The binder covers a patch of helices and loops on 3-ketoacyl-(acyl-carrier-protein) reductase, where methionines, aromatic rings and other nonpolar side chains lie among acidic residues and exposed backbone.

Target sequence: MDELLSDKVAVITGGSSGIGRTIAKTFAEEGADIVVADVREDAREGGPPTHELISEETDSEATYVDCDVTEPDDLEASVEAAERYGGIDIMVNNAGIFRGEDFLDVSEREYDQLMDVNVKGVFFGAQAAAKRMVANGGGSIINLSSVAGLEGTGEYVTYCTSKGAVRLMTYALADKLGPEGVRVNAIHPGVIETAMTTDDVAIVGTEEGEMYEQMIPSRRFGTPTDVANGALYLASDLADYVTGESLVLDGGLTNTG

The binder is a nanobody, which starts as: QVQLQESGGGLVQAGGSLRLSCAASGSISRGSPMGWYRQAPGKQRELVAAINYHGRTYYANSVKGRFTISRDNAANTVYLQMNSLKPEDTAVYYCNVLGVGPDVQFEQYWGQGTQVTVSS

The two are predicted to dock like this:
């Protein structure tokens, strides 16, 4: 059970907090050594840095690398750091930002900021990883999209644009890299409860939260663990024939009714 | 910018019926339920009923079996059919959209409200 990623090395962008932190820990529990690539070492939700948590709670090795995903050189350095553990096998392009907006008022600067993180960071993260994986006979690249990459909404047009781009980028990369033994897949989370919310109203435990949960077929919000388990499957040999896929982790919200 | 316009309030005798309507202008995400709150004088605003794009509904216990929410997606309009009205249903009824982001980030959009008065 705890051997799905035995002897594998994973680089995880945005790995210090939230979903990325949980993916990193889940992979480490399954035997992977971890490079945590993030702009900050400390978890936004508190507790020890992710790489220290992994060293304390698992038999796996972990390190932190300061990485701004908008800087391709930082992404290259993060992938290079995996060489200390034998070279990258798994790339998780998880770093991303969300911003609500009024489409008619979005500035070019706001557009560029979001696209640089959510699209450029994924593109060049995938490129950095793919160079090593092709040279070494394979690997797995996992891109975090969203249900917003499947269904558009006018409340955050730029975000939907970015997550749609990640989805189609995933398909194109799967086609290009499949002959080289590299699988490329996207995860599309629904509404995921994290501990990082600071500026938005926390709706969990309120009447509104209960109402919304009743509208999800699974009758609950998702957790970072729900996402991490999907990533674990895609990273493992259990998904050996899975490439170019969109794995939707939303409790049934978008596809049923 | 979502704008909400309620209609259909008024005075009714206990046991009677009213139908509220709320037309939304602007873009509403399929993941953003629309619904109704009410506020009686001196009380906090309370959630009454909600419906999402796919037709899934929520009802407060105090109104189950008496109120029915429905939605016309083509008209971007939500309806509240209120039957068997009681004096305690007297309140200002507000149309609401619960805007939902990917990380349980919520915003609420409100109409101006419509008065419902149920006489004994």
């Amino acid at each position: 059970m705890d051997e799905l990623l035995s002897d594998k090395v994973a680089v995880i962008t945005g790995g210090s907090s939230g979903i990325g932190r949980t993916i990193a820990k889940t992979f480490a529990e399954e035997g992977a050594d971890i490079v945590v690539a993030d702009v900050r070492e400390d978890a936004r939700e508190g507790g020890p840095p992710t790489h220290e948590l992994i060293s304390e709670e698992t038999d796996s090795e972990a390190t932190y690398v300061d990485c701004d995903v908008t800087e391709p050189d930082d992404l290259e350095a993060s992938v290079e750091a995996a060489e200390r553990y034998g070279g990258i096998d798994i790339m998780v392009n998880n770093a991303g930002i969300f911003r609500g907006e009024d489409f008619l008022d979005v500035s070019e600067r706001e557009y560029d900021q979001l696209m640089d993180v959510n699209v450029k960071g994924v593109f060049f993260g995938a490129q950095a990883a793919a160079k090593r994986m092709v040279a070494n006979g394979g690997g797995s690249i996992i891109n975090l999209s969203s249900v917003a990459g499947l269904e558009g909404t006018g409340e955050y047009v730029t975000y939907c644009t970015s997550k749609g781009a990640v989805r189609l980028m995933t398909y194109a990369l799967a086609d290009k890299l499949g002959p080289e033994g590299v699988r490329v897949n996207a995860i599309h989370p629904g509404v995921i409860e994290t501990a990082m919310t600071t500026d938005d109203v926390a709706i969990v435990g309120t009447e509104e939260g209960e109402m919304y949960e009743q509208m999800i077929p699974s009758r609950r919000f998702g957790t970072p663990t729900d996402v991490a388990n999907g990533a674990l499957y895609l990273a493992s040999d259990l998904a050996d024939y899975v490439t170019g896929e969109s794995l939707v982790l939303d409790g049934g919200l978008t596809n049923t009714g | 910018q979502v704008q909400l316009q309620e209609s259909g309030g008024g005075l009714v005798q206990a046991g009677g019926s009213l139908r509220l309507s709320c037309a939304a202008s602007g873009s509403i995400s399929r993941g953003s339920p629309m619904g109704w709150y009410r506020q009686a004088p001196g009380k906090q605003r309370e959630l009454v009923a909600a419906i999402n794009y796919h037709g899934r509904t929520y009802y407060a216990n105090s109104v189950k079996g008496r109120f029915t929410i429905s939605r016309d997606n083509a008209a971007n309009t939500v309806y509240l059919q209120m039957n068997s009205l009681k004096p305690e249903d007297t309140a200002v009824y507000y149309c609401n959209v619960l805007g939902v982001g990917p990380d349980v980030q919520f915003e609420q959009y409100w109409g101006q409200g419509t008065q419902v008065t149920v006489s004994s």

Every statement about binding is a prediction drawn from a modelled interface: structures and outcomes alike are computed, not measured. Numbering is sequential along each chain and follows no antibody scheme. Residues are the binder's unless marked as the target's. Each mutant is made from, and compared with, the incumbent, the best design so far.

## Mutant 1

With T57D in CDR2 and D103Y in CDR3, predicted affinity is lower. Position 57 only grazes target M215 with either side chain. Y103 trades faint contact with target I192 and T197 for packing against target F98, so the contacts do not explain the decline. The starting design stays.

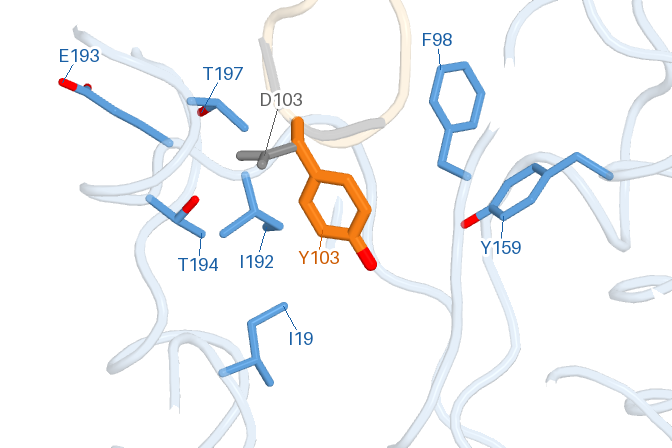
D103Y near target F98, I192 and T197, with the old side chain gray, the new one orange and target residues blue. Here and below, any dashes link polar atoms that lie close in one sampled model; only those that persist from model to model count as bonds in the text.

## Mutant 2

Combining G31L in CDR1 with V104A in CDR3 is computed to be favorable. L31 keeps the backbone hydrogen bond to target Y212 and adds packing against target V147 and L253, while S29 gains a hydrogen bond to target Y156. These gains may outweigh the loss of valine's packing against target V191 and F221. Both replacements carry forward.

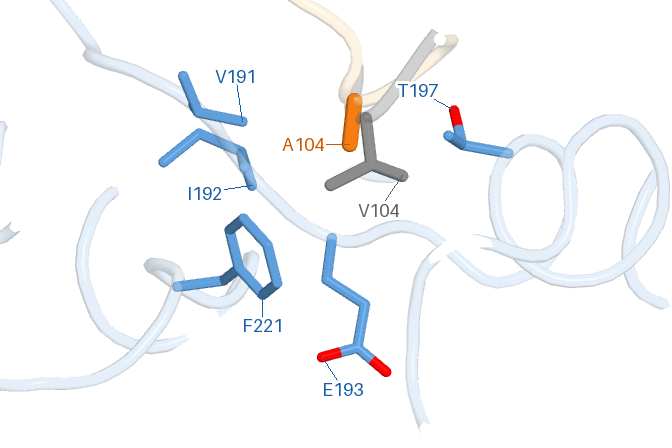
V104A beside target V191, I192 and F221.

## Mutant 3

A50L and R56T in CDR2, with L98Y in CDR3, make predicted binding much weaker. No reliable pose emerges, leaving only the old contacts to interpret. A50 sits against target M211 and L98 against target I203 and E208, where larger residues may not fit. Threonine may also be too short to keep R56's hydrogen bond to target T256.

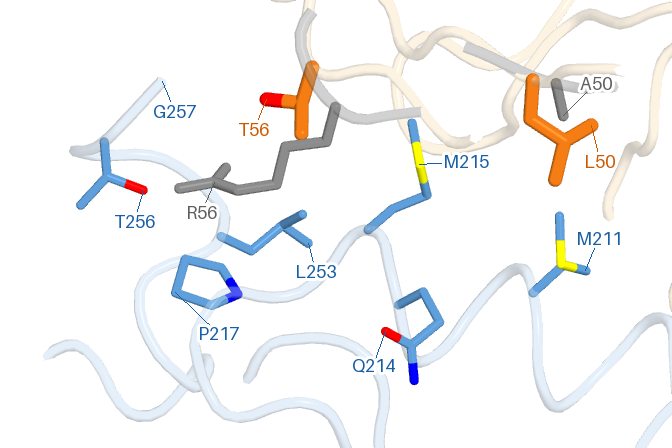
R56T and A50L with target M211, M215, P217 and T256.

## Mutant 4

The mutant carrying R30F, H54Y and F106Y, one in each CDR, is expected to be a stronger binder. Whereas R30 only brushes target E151, F30 lies against target V147, A148, E151 through T153, and T254. Y54 turns histidine's loose contact with target L253 and T254 into packing. Y106 stays on target V201 through I203, reaches target T206 and E208, and adds a backbone hydrogen bond with target V201.

Burying more surface probably helps, though no replacement can be credited alone. L31 meanwhile moves from target V147 and L253 to target V191. This mutant becomes the incumbent.

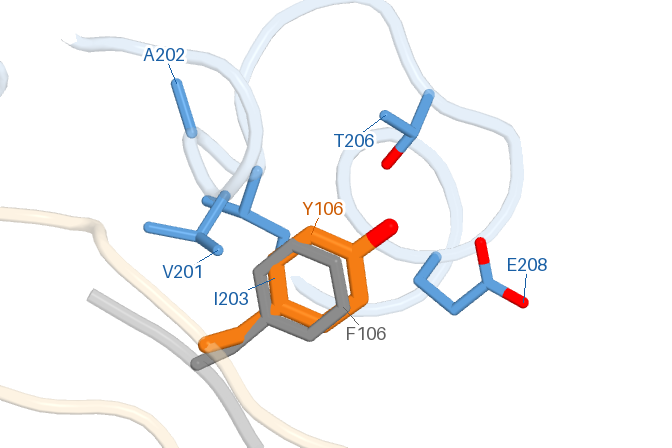
F106Y alongside target V201, I203, T206 and E208.

## Mutant 5

Predicted affinity is far lower with D103H and Q108R in CDR3. R108 exchanges glutamine's packing against target E208 for a salt bridge with target E213, and position 103 goes from skimming target I192 through T194 to skimming target G96. The pose shifts, and S27, L98 and Y106 lose contacts. The salt bridge apparently cannot offset the disruption.

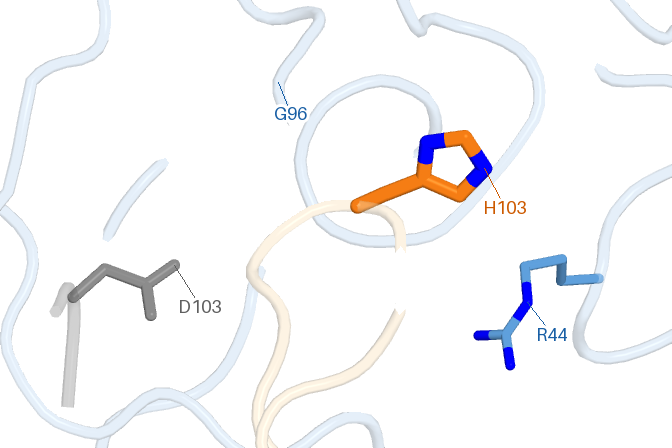
D103H near target R44 and G96, with the old binder laid onto the new pose.

## Mutant 6

The pair N52S and L98P is computed to be strongly unfavorable. The binder can no longer be placed with confidence. In the incumbent, N52 rests on target M215 and L98 on target I203 and E208. Both replacements shorten the reach, and proline, which lacks a backbone NH, may distort the base of CDR3.

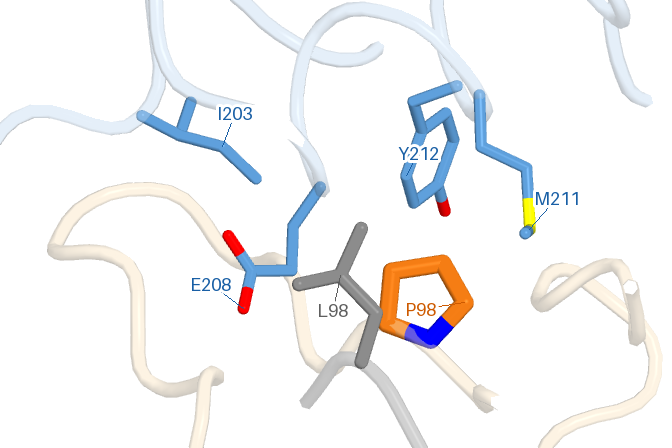
L98P with target I203, E208, M211 and Y212.

## Mutant 7

Y54S and R56F, both in CDR2, give much weaker predicted binding. Serine loses the ring's packing against target L253 and T254. F56 contacts target M215 and G257, but its side chain cannot reproduce arginine's hydrogen bonds to target T256 and the backbone of target L253. Both losses plausibly contribute.

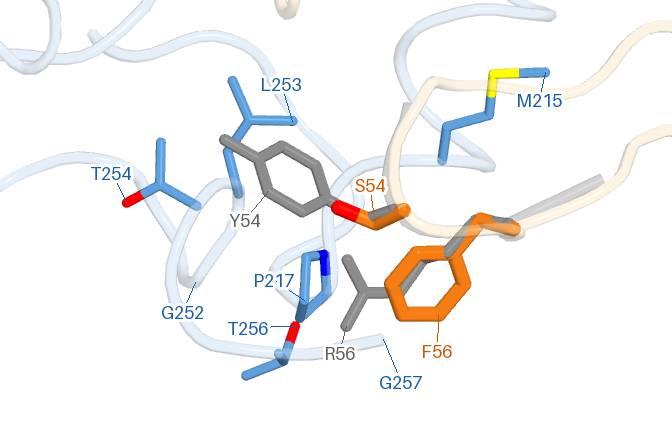
R56F and Y54S facing target M215, L253, T254 and T256.

## Mutant 8

With S29G, Y53K and Y58L, the nanobody is expected to be a far weaker binder. The model offers no dependable pose. Glycine removes the hydroxyl from S29, which hydrogen-bonds to target Y156, and may loosen CDR1. Leucine removes the ring that Y58 lays against target M211. Y53 hardly touches target E151, so its role is unclear.

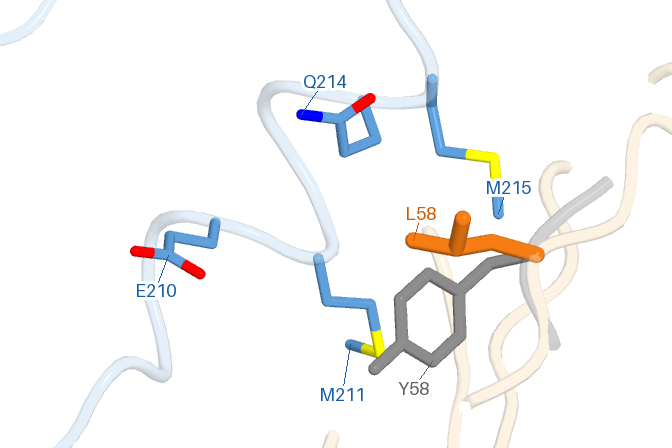
Y58L next to target M211, Q214 and M215.

## Mutant 9

G101Y and Q105S in CDR3 bring higher predicted affinity. G101 has only slight contact with target V191, whereas Y101 packs against target F98 and hydrogen-bonds to target E155. Tyrosine seems suited to a site with both aromatic and acidic neighbors. Position 105 also moves its contact from target V201 to target D200, so the credit cannot be divided. Both replacements join the incumbent.

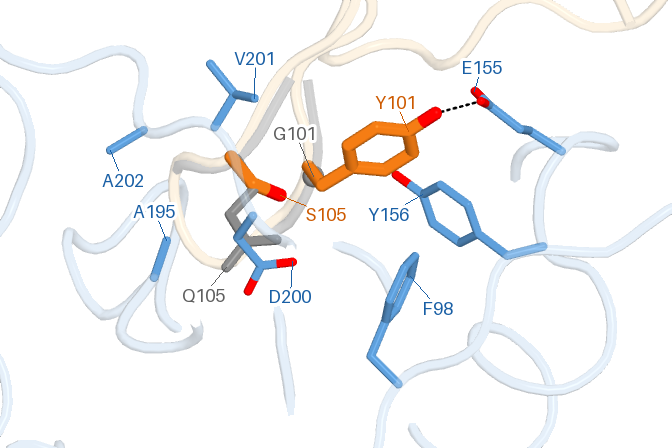
Q105S and G101Y among target F98, E155, D200 and V201.

## Mutant 10

In CDR1, I28L with P33D is computed to be highly unfavorable. Position 28 remains marginal to the interface. P33 nestles against target Y212 and M215, while D33 contacts target M211 and Y212. Burying a carboxylate among these largely nonpolar side chains is probably costly. Framework Y37 also loses its hydrogen bond to target E208.

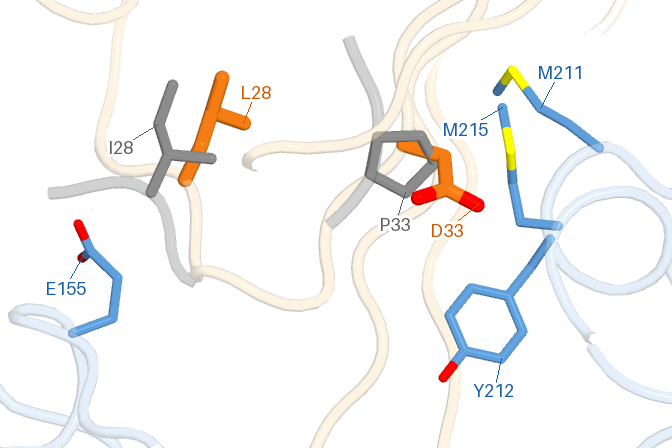
P33D and I28L with target E155, M211, Y212 and M215.

## Mutant 11

Predicted binding is much weaker after L31G and Y106W. Returning to glycine gives up packing against target V191 and the backbone hydrogen bond to target Y212. W106 still hydrogen-bonds to the backbone of target V201 but, despite its size, no longer packs against target V201, A202 or T206. S29 also loses hydrogen bonds to target E155 and Y156 while gaining one to target T153, suggesting that CDR1 settles differently.

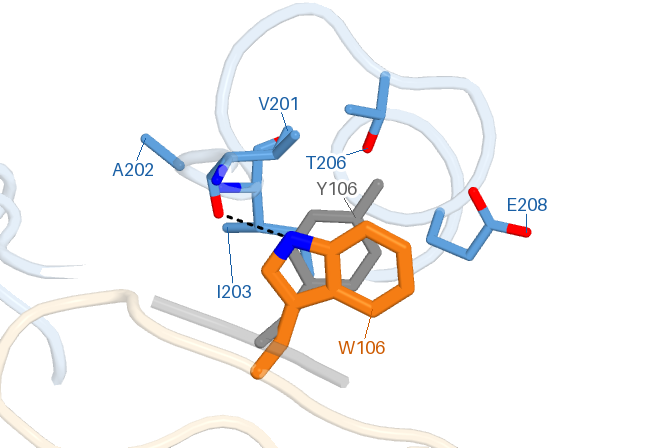
Y106W against target V201, A202, I203 and E208.

## Mutant 12

Together, I28L, L31I and Y101Q lower the predicted affinity. L28 gains a backbone hydrogen bond to target T153, although S29 stops packing there, and I31 preserves leucine's contacts. Q101 still meets target F98 but lacks the hydrogen bond to target E155, one possible reason for the decline.

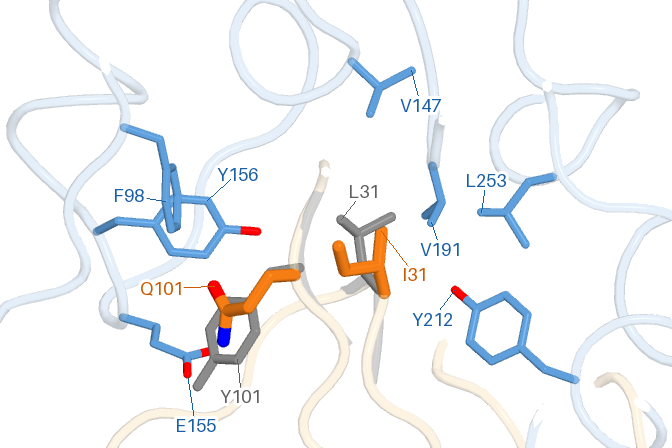
L31I and Y101Q near target F98, E155, V191 and Y212.

## Mutant 13

R56V, P102R and Y106T are expected to yield a much weaker binder. No trustworthy pose is found. Valine cannot supply R56's side-chain hydrogen bonds, and threonine offers less surface than Y106. Replacing P102, which touches target F98 and pairs its backbone with target I192, may also relax a useful bend in CDR3.

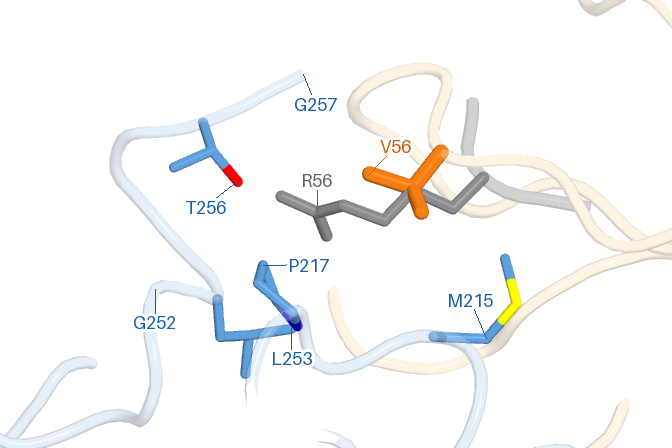
R56V with target M215, P217, L253 and T256.

## Mutant 14

The combination of F30T, P33V and V100M is computed to be unfavorable. V33 and M100 keep the old contacts and add target M211 and F221, respectively. T30, however, only skims target E151 through T153, where phenylalanine packs broadly, and A104 loses its backbone hydrogen bond with target I203. The losses seem to outweigh the additions.

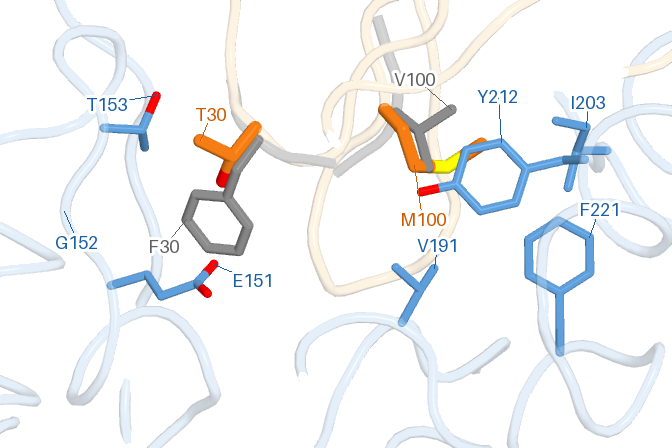
F30T and V100M amid target E151, T153, V191 and F221.

## Mutant 15

For F30R, P33V and Y54F, predicted affinity is far lower. R30 forms a salt bridge with target E151 but abandons the rest of phenylalanine's patch, probably a poor exchange. V33 again adds target M211, and F54 packs as tyrosine does. Contacts of S29, A104 and Y106 also disappear, so position 30 cannot take all the blame.

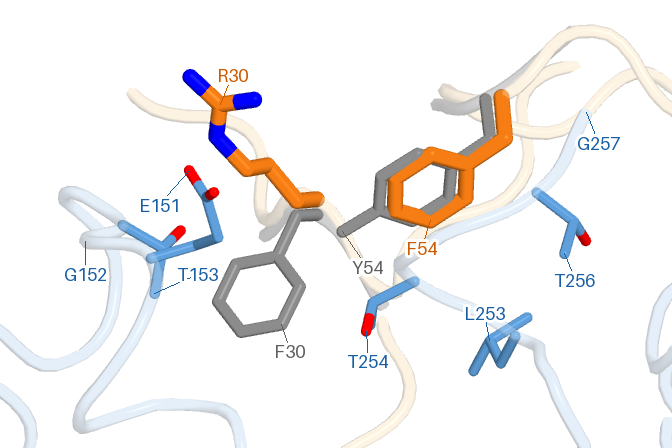
F30R and Y54F beside target E151, L253 and T254.

## What the predictions favor

Mutant 9 is the best design overall, with much stronger predicted binding than the start. It carries R30F, G31L, H54Y, G101Y, V104A, Q105S and F106Y.

Final sequence: QVQLQESGGGLVQAGGSLRLSCAASGSISFLSPMGWYRQAPGKQRELVAAINYYGRTYYANSVKGRFTISRDNAANTVYLQMNSLKPEDTAVYYCNVLGVYPDASYEQYWGQGTQVTVSS

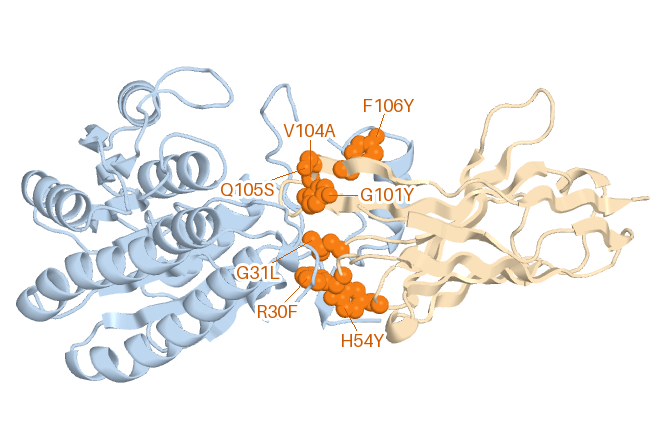
The final complex, with the target pale blue, the binder pale orange and side chains that differ from the start as orange spheres.

Because replacements always come in groups, each positional preference is an inference. The predictions favor aromatic rings in every CDR: phenylalanine at 30 over target V147, A148 and the adjoining loop, and tyrosines at 54 against target L253 and T254, at 101 between target F98 and E155, and at 106 along target V201 through I203. They also favor leucine at 31 near target V191, proline at 33 against target Y212 and M215, and leucine at 98 beside target I203.

Hydrogen bonds complement this packing. The favored design keeps arginine at 56 for target L253 and T256, serine at 29 for target Y156, and a CDR3 backbone that pairs with the target's loops.

The changes to avoid are those found in mutants with weaker predicted binding: replacing R56 or L98, placing a negative charge at 33, making Y106 larger or smaller, and trading broad packing for a salt bridge.